Designing a minibinder against a bacterial biotin ligase

The target is a bacterial biotin--[biotin carboxyl-carrier protein] ligase, an enzyme that attaches biotin to a carrier protein.

Target sequence: MLFTKGYKFKKVSSTNDTAFELARKGAQEGEYVVAEQQTKGRGRLGRKWFSKPGNLYVSLILRPPILSRDAQHLTFVAALAAMKTLEKYLSRALQLKWPNDVLVDGKKISGILTELEAQTDKVDFIIVGMGMNINQEKFPKSLLNKATSLYLIQGKETSVDQVLDDLLVSFEEWYQSYLEKGFPLIREMWEELSLIKGRAVEVKEGRKKKRGVALGLGDDGALIIKTPQGETQHIYSGDLTCF

Starting binder, 76 residues: GEYELVFVVDLDDDDRPTRATVYEQDVDDPDDREFLASFPVSQSDDGKSWRIVLEGAGASLESKPGRRIRFRFRRR

The site centres on the target strand from L113 to Q119. Around it lie helices carrying D17, F20, R69 and Q72, and loops carrying R44, L45 and Y236. The binder pairs its fourth strand with that target strand, and the loop that follows reaches across to target Y236.

Every structure and binding outcome here is computed, and none has been measured. Each step mutates the binder and compares the result with the current lead, initially the starting design.

Is F35M/V53N predicted to outperform the current lead at binding? No, it underperforms by a wide margin. Binder F35, in the third strand, rests against target E205, while V53, in the fourth, touches target L113 and E115. The variant has no reliable pose. A polar asparagine may suit the leucine poorly, but either mutation could be responsible.

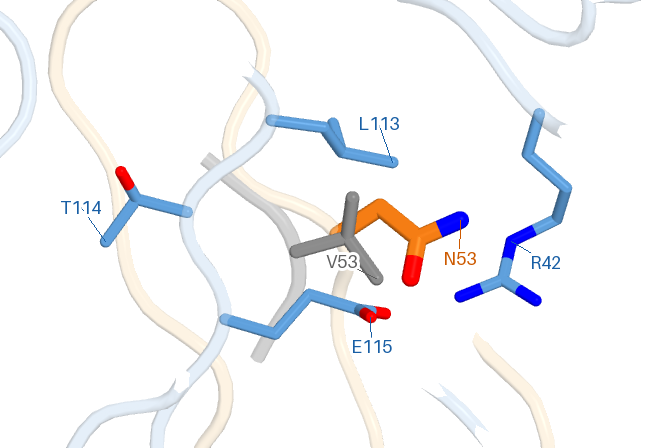
V53N near target R42, L113, T114 and E115, with the old side chain gray, the new one orange and target residues blue. The close-ups each come from a single predicted structure, whose polar contacts are dashed; the text goes by what most predictions agree on, which may be fewer bonds.

Does G1N weaken or strengthen the binder's modelled grip? Neither, it is essentially unchanged. The binder's first residue makes no lasting target contact as glycine or asparagine. Elsewhere, binder A59 gains backbone hydrogen bonds to target S68 and R69, without evident benefit.

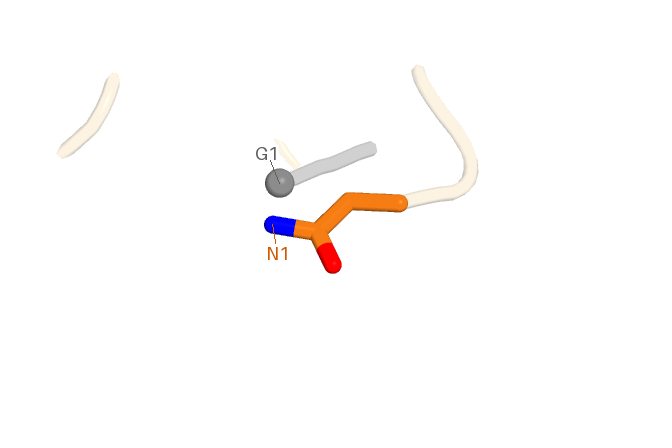
G1N, with no target residue close enough to draw.

Would you expect R51L/E55R to destabilise the complex? Yes, it is likely destabilised severely. Binder R51, in the fourth strand, forms salt bridges with target D17 and E115 and lies against F20, despite the nearby positive R42. Binder E55, in the following loop, touches target L45 and hydrogen bonds to its backbone. No credible pose remains. Leucine cannot form salt bridges, and arginine reverses the charge at 55, so both are plausible causes.

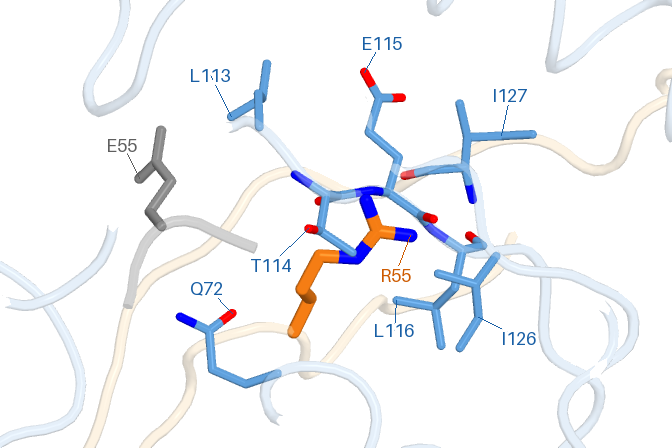
E55R overlaid on the earlier pose, with target Q72 and L113 to L116.

Does R51Q bind better than the current lead in the prediction? No, it does far worse, and no dependable pose emerges. This step isolates binder position 51. Glutamine is long and polar but neutral, which suggests that the charge pairing with target D17 and E115 is an important part of what arginine supplies.

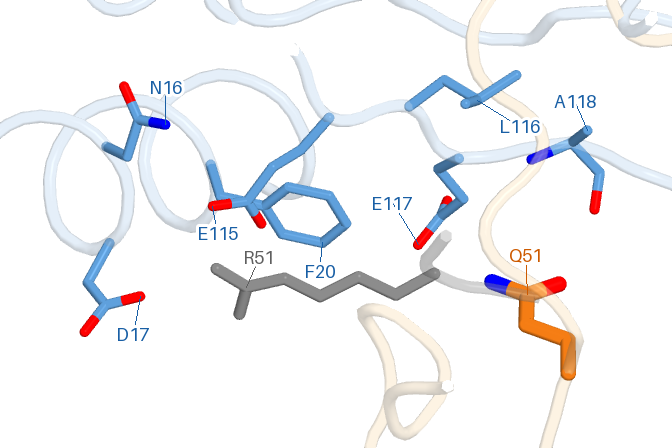
R51Q overlaid on the earlier pose, with target D17, F20 and E115.

Is E34D predicted to loosen or tighten the binder's hold? Neither, the hold stays about the same. Binder E34, in the third strand, only grazes target K210, and the shorter aspartate has no persistent contact, so there seems little to lose. Binder E62 picks up a contact with target R69.

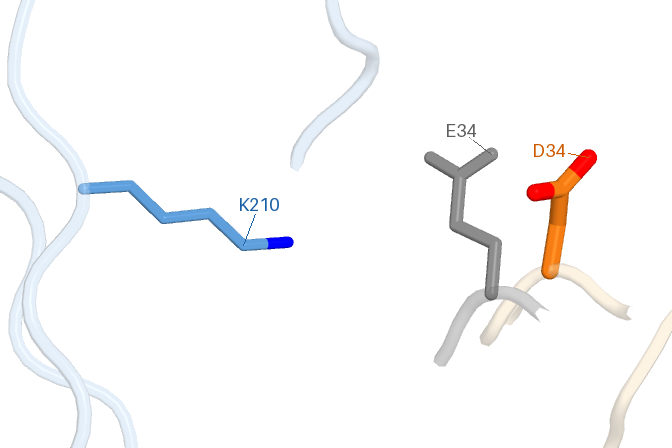
E34D beside target K210.

Should R51K/E55Y be expected to change the stability of the complex? Yes, a large loss is predicted, with no trustworthy pose. Lysine keeps the positive charge at binder position 51 but lacks arginine's broad, flat tip, which may help it span target D17 and E115. Tyrosine puts a bulky ring where binder E55 meets target L45. The pairing leaves open whether lysine alone would be tolerated.

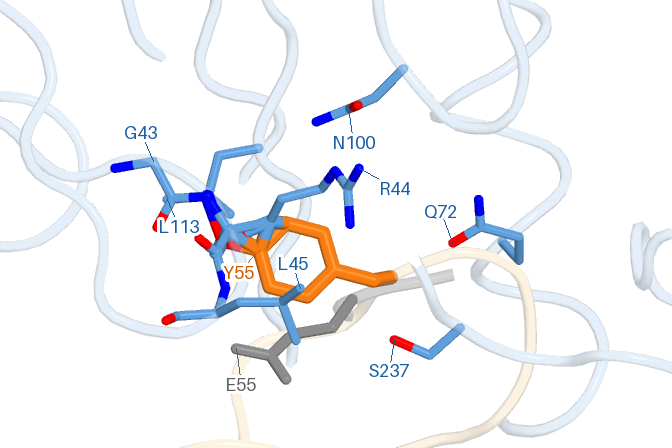
E55Y among target R44, L45, Q72 and S237.

Does I52T/E62D outperform the current lead in modelled binding? No, it falls far behind and finds no convincing pose. Binder I52, in the fourth strand, lies against target L116 and pairs with its backbone. Binder E62, in the first helix, touches target D121. Threonine offers the leucine less nonpolar surface, and aspartate keeps an acid near an acid, but their effects cannot be separated.

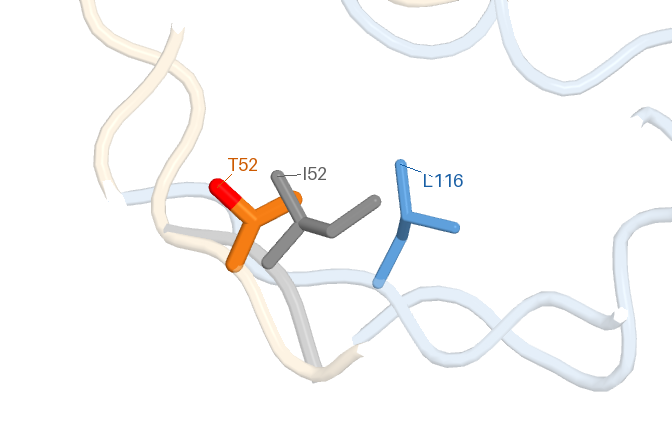
I52T beside target L116.

Does G58S/F73Y weaken or strengthen the predicted grip? It strengthens it, and this variant becomes the current lead. Binder G58, in the first helix, only brushes target R69, Q72 and D220. Serine nestles against R69, hydrogen bonds to the backbones of R69 and Q72, and makes a backbone hydrogen bond with D220. Position 73, in the binder's fifth strand, has no regular target contact before or after. The serine is the likelier contributor, although neither mutation is tested alone.

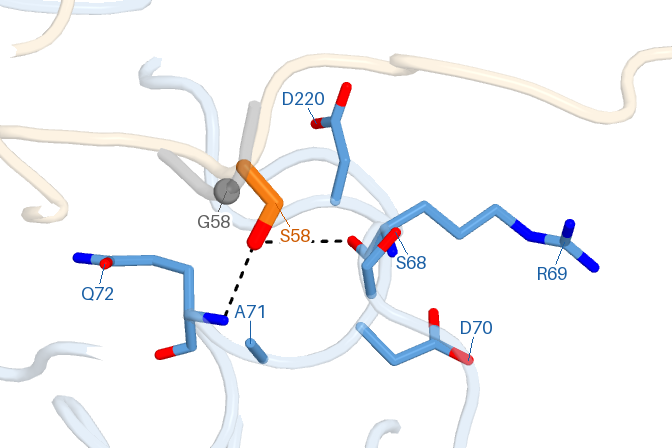
G58S with target R69, Q72 and D220.

Would you expect G1N to destabilise the complex on this new background? No, stability likely stays the same. Both residues again remain clear of the target, and the mutation is not kept.

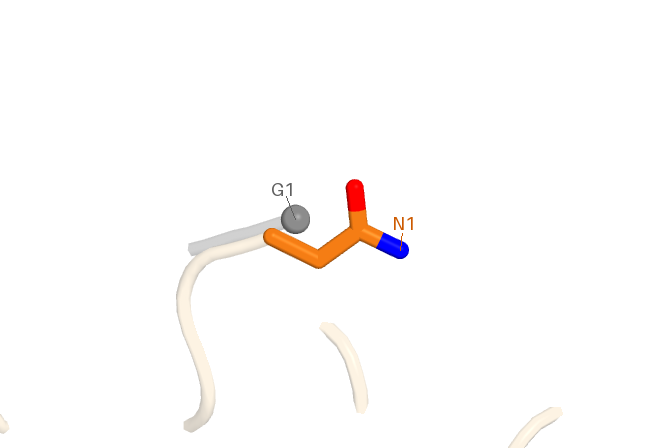
G1N, with no target residue within drawing range.

Is E62L predicted to outperform the current lead? Yes, by a wide margin, and it is carried forward. The glutamate in the binder's first helix touches target D121, whereas leucine has no stable target contact. The gain may therefore come from removing a negative charge near another, or from leucine's tendency to favor a helix.

The surrounding contacts also shift. Binder E34 gains a salt bridge with target K210, F35 reaches target K208, and E55 settles against target R44. Hydrogen bonds are lost from binder E55 to target R44, from G56 to target Q72, and from S58 to target R69.

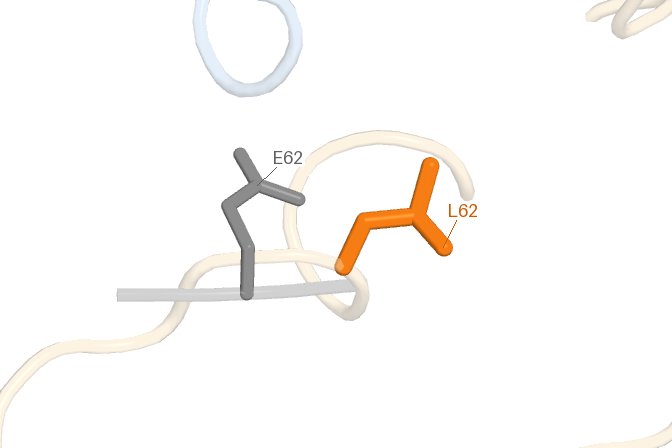
E62L with the old binder overlaid on the new pose and no target residue near enough to draw.

Does E55V loosen or tighten the computed hold on the target? It loosens it. In the current lead, binder E55 forms a salt bridge with target R44 and hydrogen bonds to the backbone of L45. Valine touches target L45 and S237 and bonds to R44 through its own backbone, but it can make neither of the glutamate's polar side-chain interactions. That probably explains the decline, which a new contact between binder S63 and target D121 does not offset.

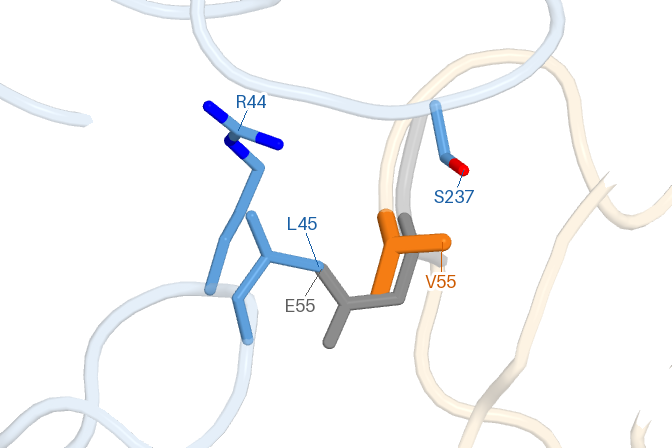
E55V with target R44, L45 and S237.

Would you expect S49D to alter the stability of the complex? Yes, it is likely much less stable, and no reliable pose is found. Binder S49, in the loop before the fourth strand, sits against target E117 and hydrogen bonds to D124. Aspartate would bring a negative charge up to both acids, making repulsion a reasonable explanation.

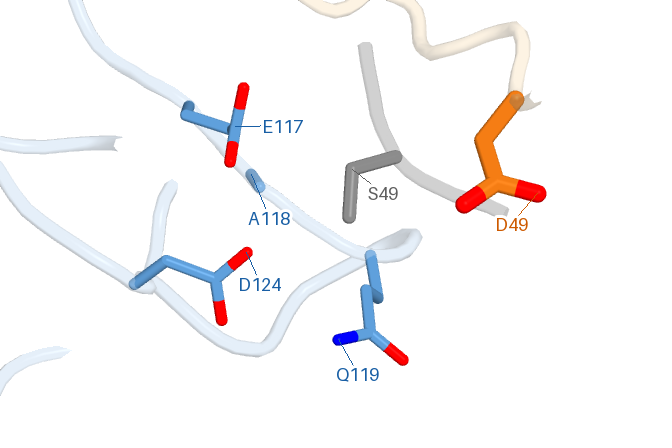
S49D overlaid on the earlier pose, with target E117, Q119 and D124.

Does A59V/L61F surpass the current lead in predicted binding? No, it underperforms. Both positions are in the binder's first helix. A59 skims target S68 and R69, and valine makes fuller contact with R69. Position 61 touches target Y236 as either leucine or phenylalanine. Some backbone hydrogen bonds appear elsewhere, but binder F35, E55 and A57 lose their packing against target K208, L45 and Q72, respectively. The added bulk may shift the binder, though neither mutation can be singled out.

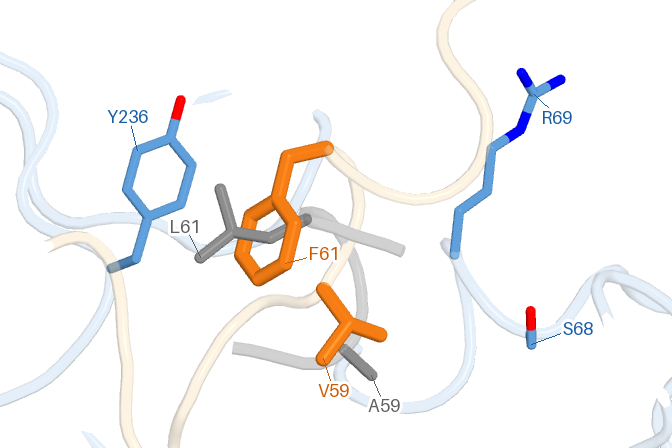
A59V/L61F with target S68, R69 and Y236.

Is W50F/R51D predicted to weaken or strengthen the grip? It weakens it greatly, leaving no credible pose. Binder W50, in the fourth strand, bonds to target A118 through the backbone, which phenylalanine could in principle also do. Aspartate at 51 would face target D17 and E115 with their own charge. It is the more obvious suspect, although the smaller ring at 50 may contribute.

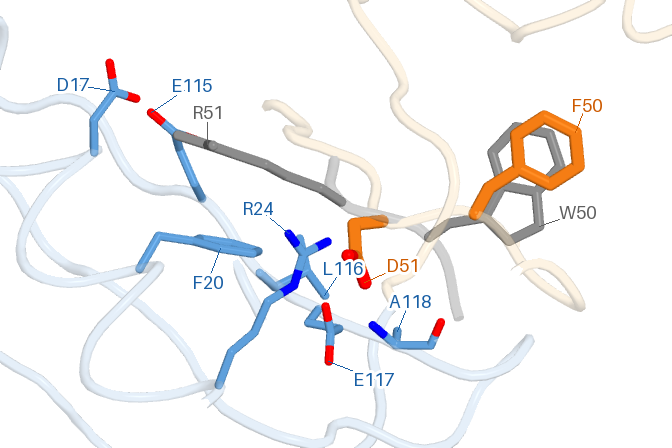
W50F/R51D overlaid on the earlier pose, with target D17, F20, E115 and A118.

Would you expect R51V/I52Y to destabilise the complex? Yes, it is likely destabilised, though it still docks. Binder V51 touches target F20 and E117 but has no salt bridges, while Y52 keeps both the backbone pairing and the packing with target L116. The binder's first helix rearranges against target R69, with A59 and S63 gaining contact and S60 losing it. The missing salt bridges plausibly cost binding, yet arginine is evidently not essential for a pose. Valine and tyrosine both favor strands, which might help preserve the pairing.

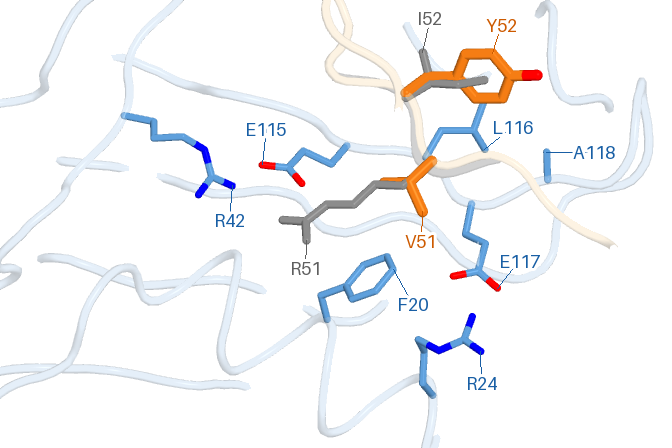
R51V/I52Y with target F20, E115, L116 and E117.

Is F35L/E55D modelled to bind better than the current lead? No, it binds less well in the prediction. Leucine at binder position 35 keeps the contact with target E205 but loses K208. Aspartate at 55 retains the salt bridge with target R44, but loses the hydrogen bond to the L45 backbone and sits near the negative E205. Either mutation could account for the drop, and keeping that salt bridge does not prevent it.

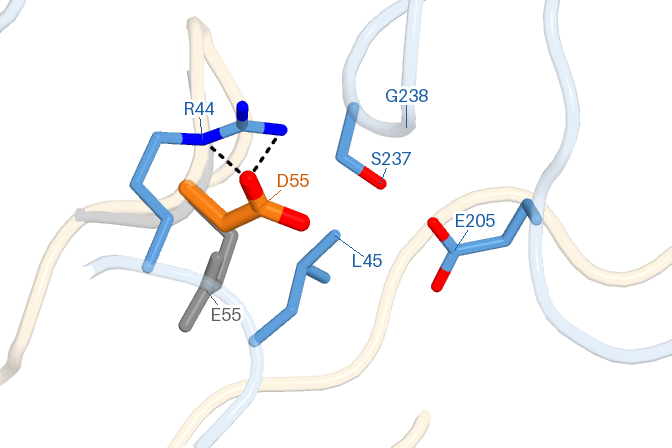
E55D with target R44, L45, E205 and S237.

Does A59S weaken or strengthen the computed grip? Neither, it is essentially unchanged, and the current lead stays. Where alanine in the binder's first helix lightly touches target S68 and R69, serine hydrogen bonds to the S68 backbone. That bond may merely replace one with water.

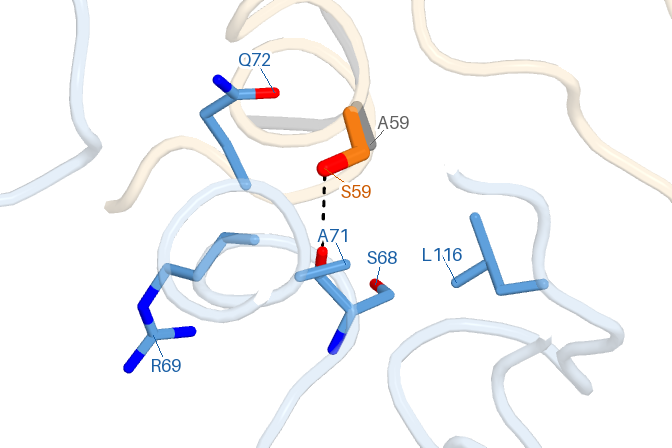
A59S with target S68, R69 and Q72.

Would you expect V53A to affect the stability of the complex? No, it likely stays about the same, and the mutation is not kept. Alanine in the binder's fourth strand still touches target E115 but no longer reaches L113, so that contact appears dispensable. If V53N contributes to the earlier loss, polarity or shape is a likelier reason than the missing valine.

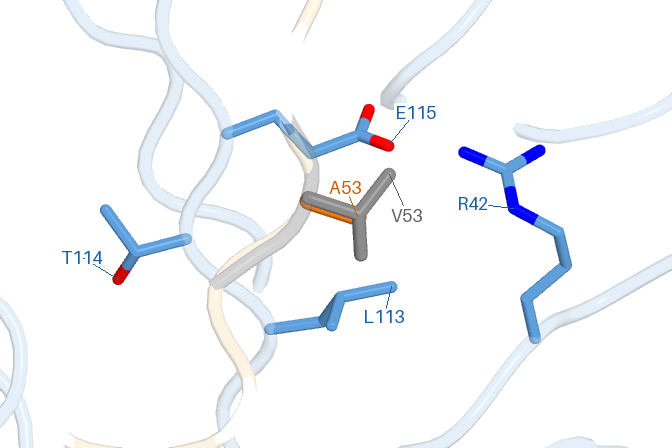
V53A with target R42, L113, T114 and E115.

The best design carries G58S/E62L/F73Y. It is predicted to bind far better than the starting design, with a confidently modelled interface.

Final sequence: GEYELVFVVDLDDDDRPTRATVYEQDVDDPDDREFLASFPVSQSDDGKSWRIVLEGASASLLSKPGRRIRFRYRRR

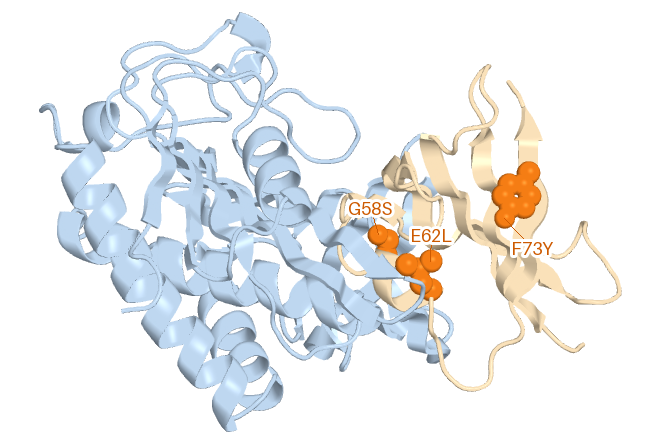
The final complex, with the target pale blue, the binder pale orange and the side chains that differ from the start as orange spheres.

The predictions favor a binder whose W50, I52 and L54 pair through their backbones with target A118, L116 and T114, with nonpolar side chains at 52 and 54 against L116. Binder A57 and L61 extend the interface to target Y236, and F35 meets target E205 and K208. Position 53 accepts either valine or alanine.

The clearest preferences concern charge. The predictions favor arginine at binder position 51 for target D17 and E115, glutamate at 55 for target R44 and the L45 backbone, and neutral serine at 49 beside target E117 and D124. In the first helix they favor leucine over glutamate at 62, serine at 58 (tested only with F73Y) and a small residue at 59. They argue against an acid at 49, against giving up the charged side chains at 51 and 55 and, more tentatively, against enlarging 59 and 61 together.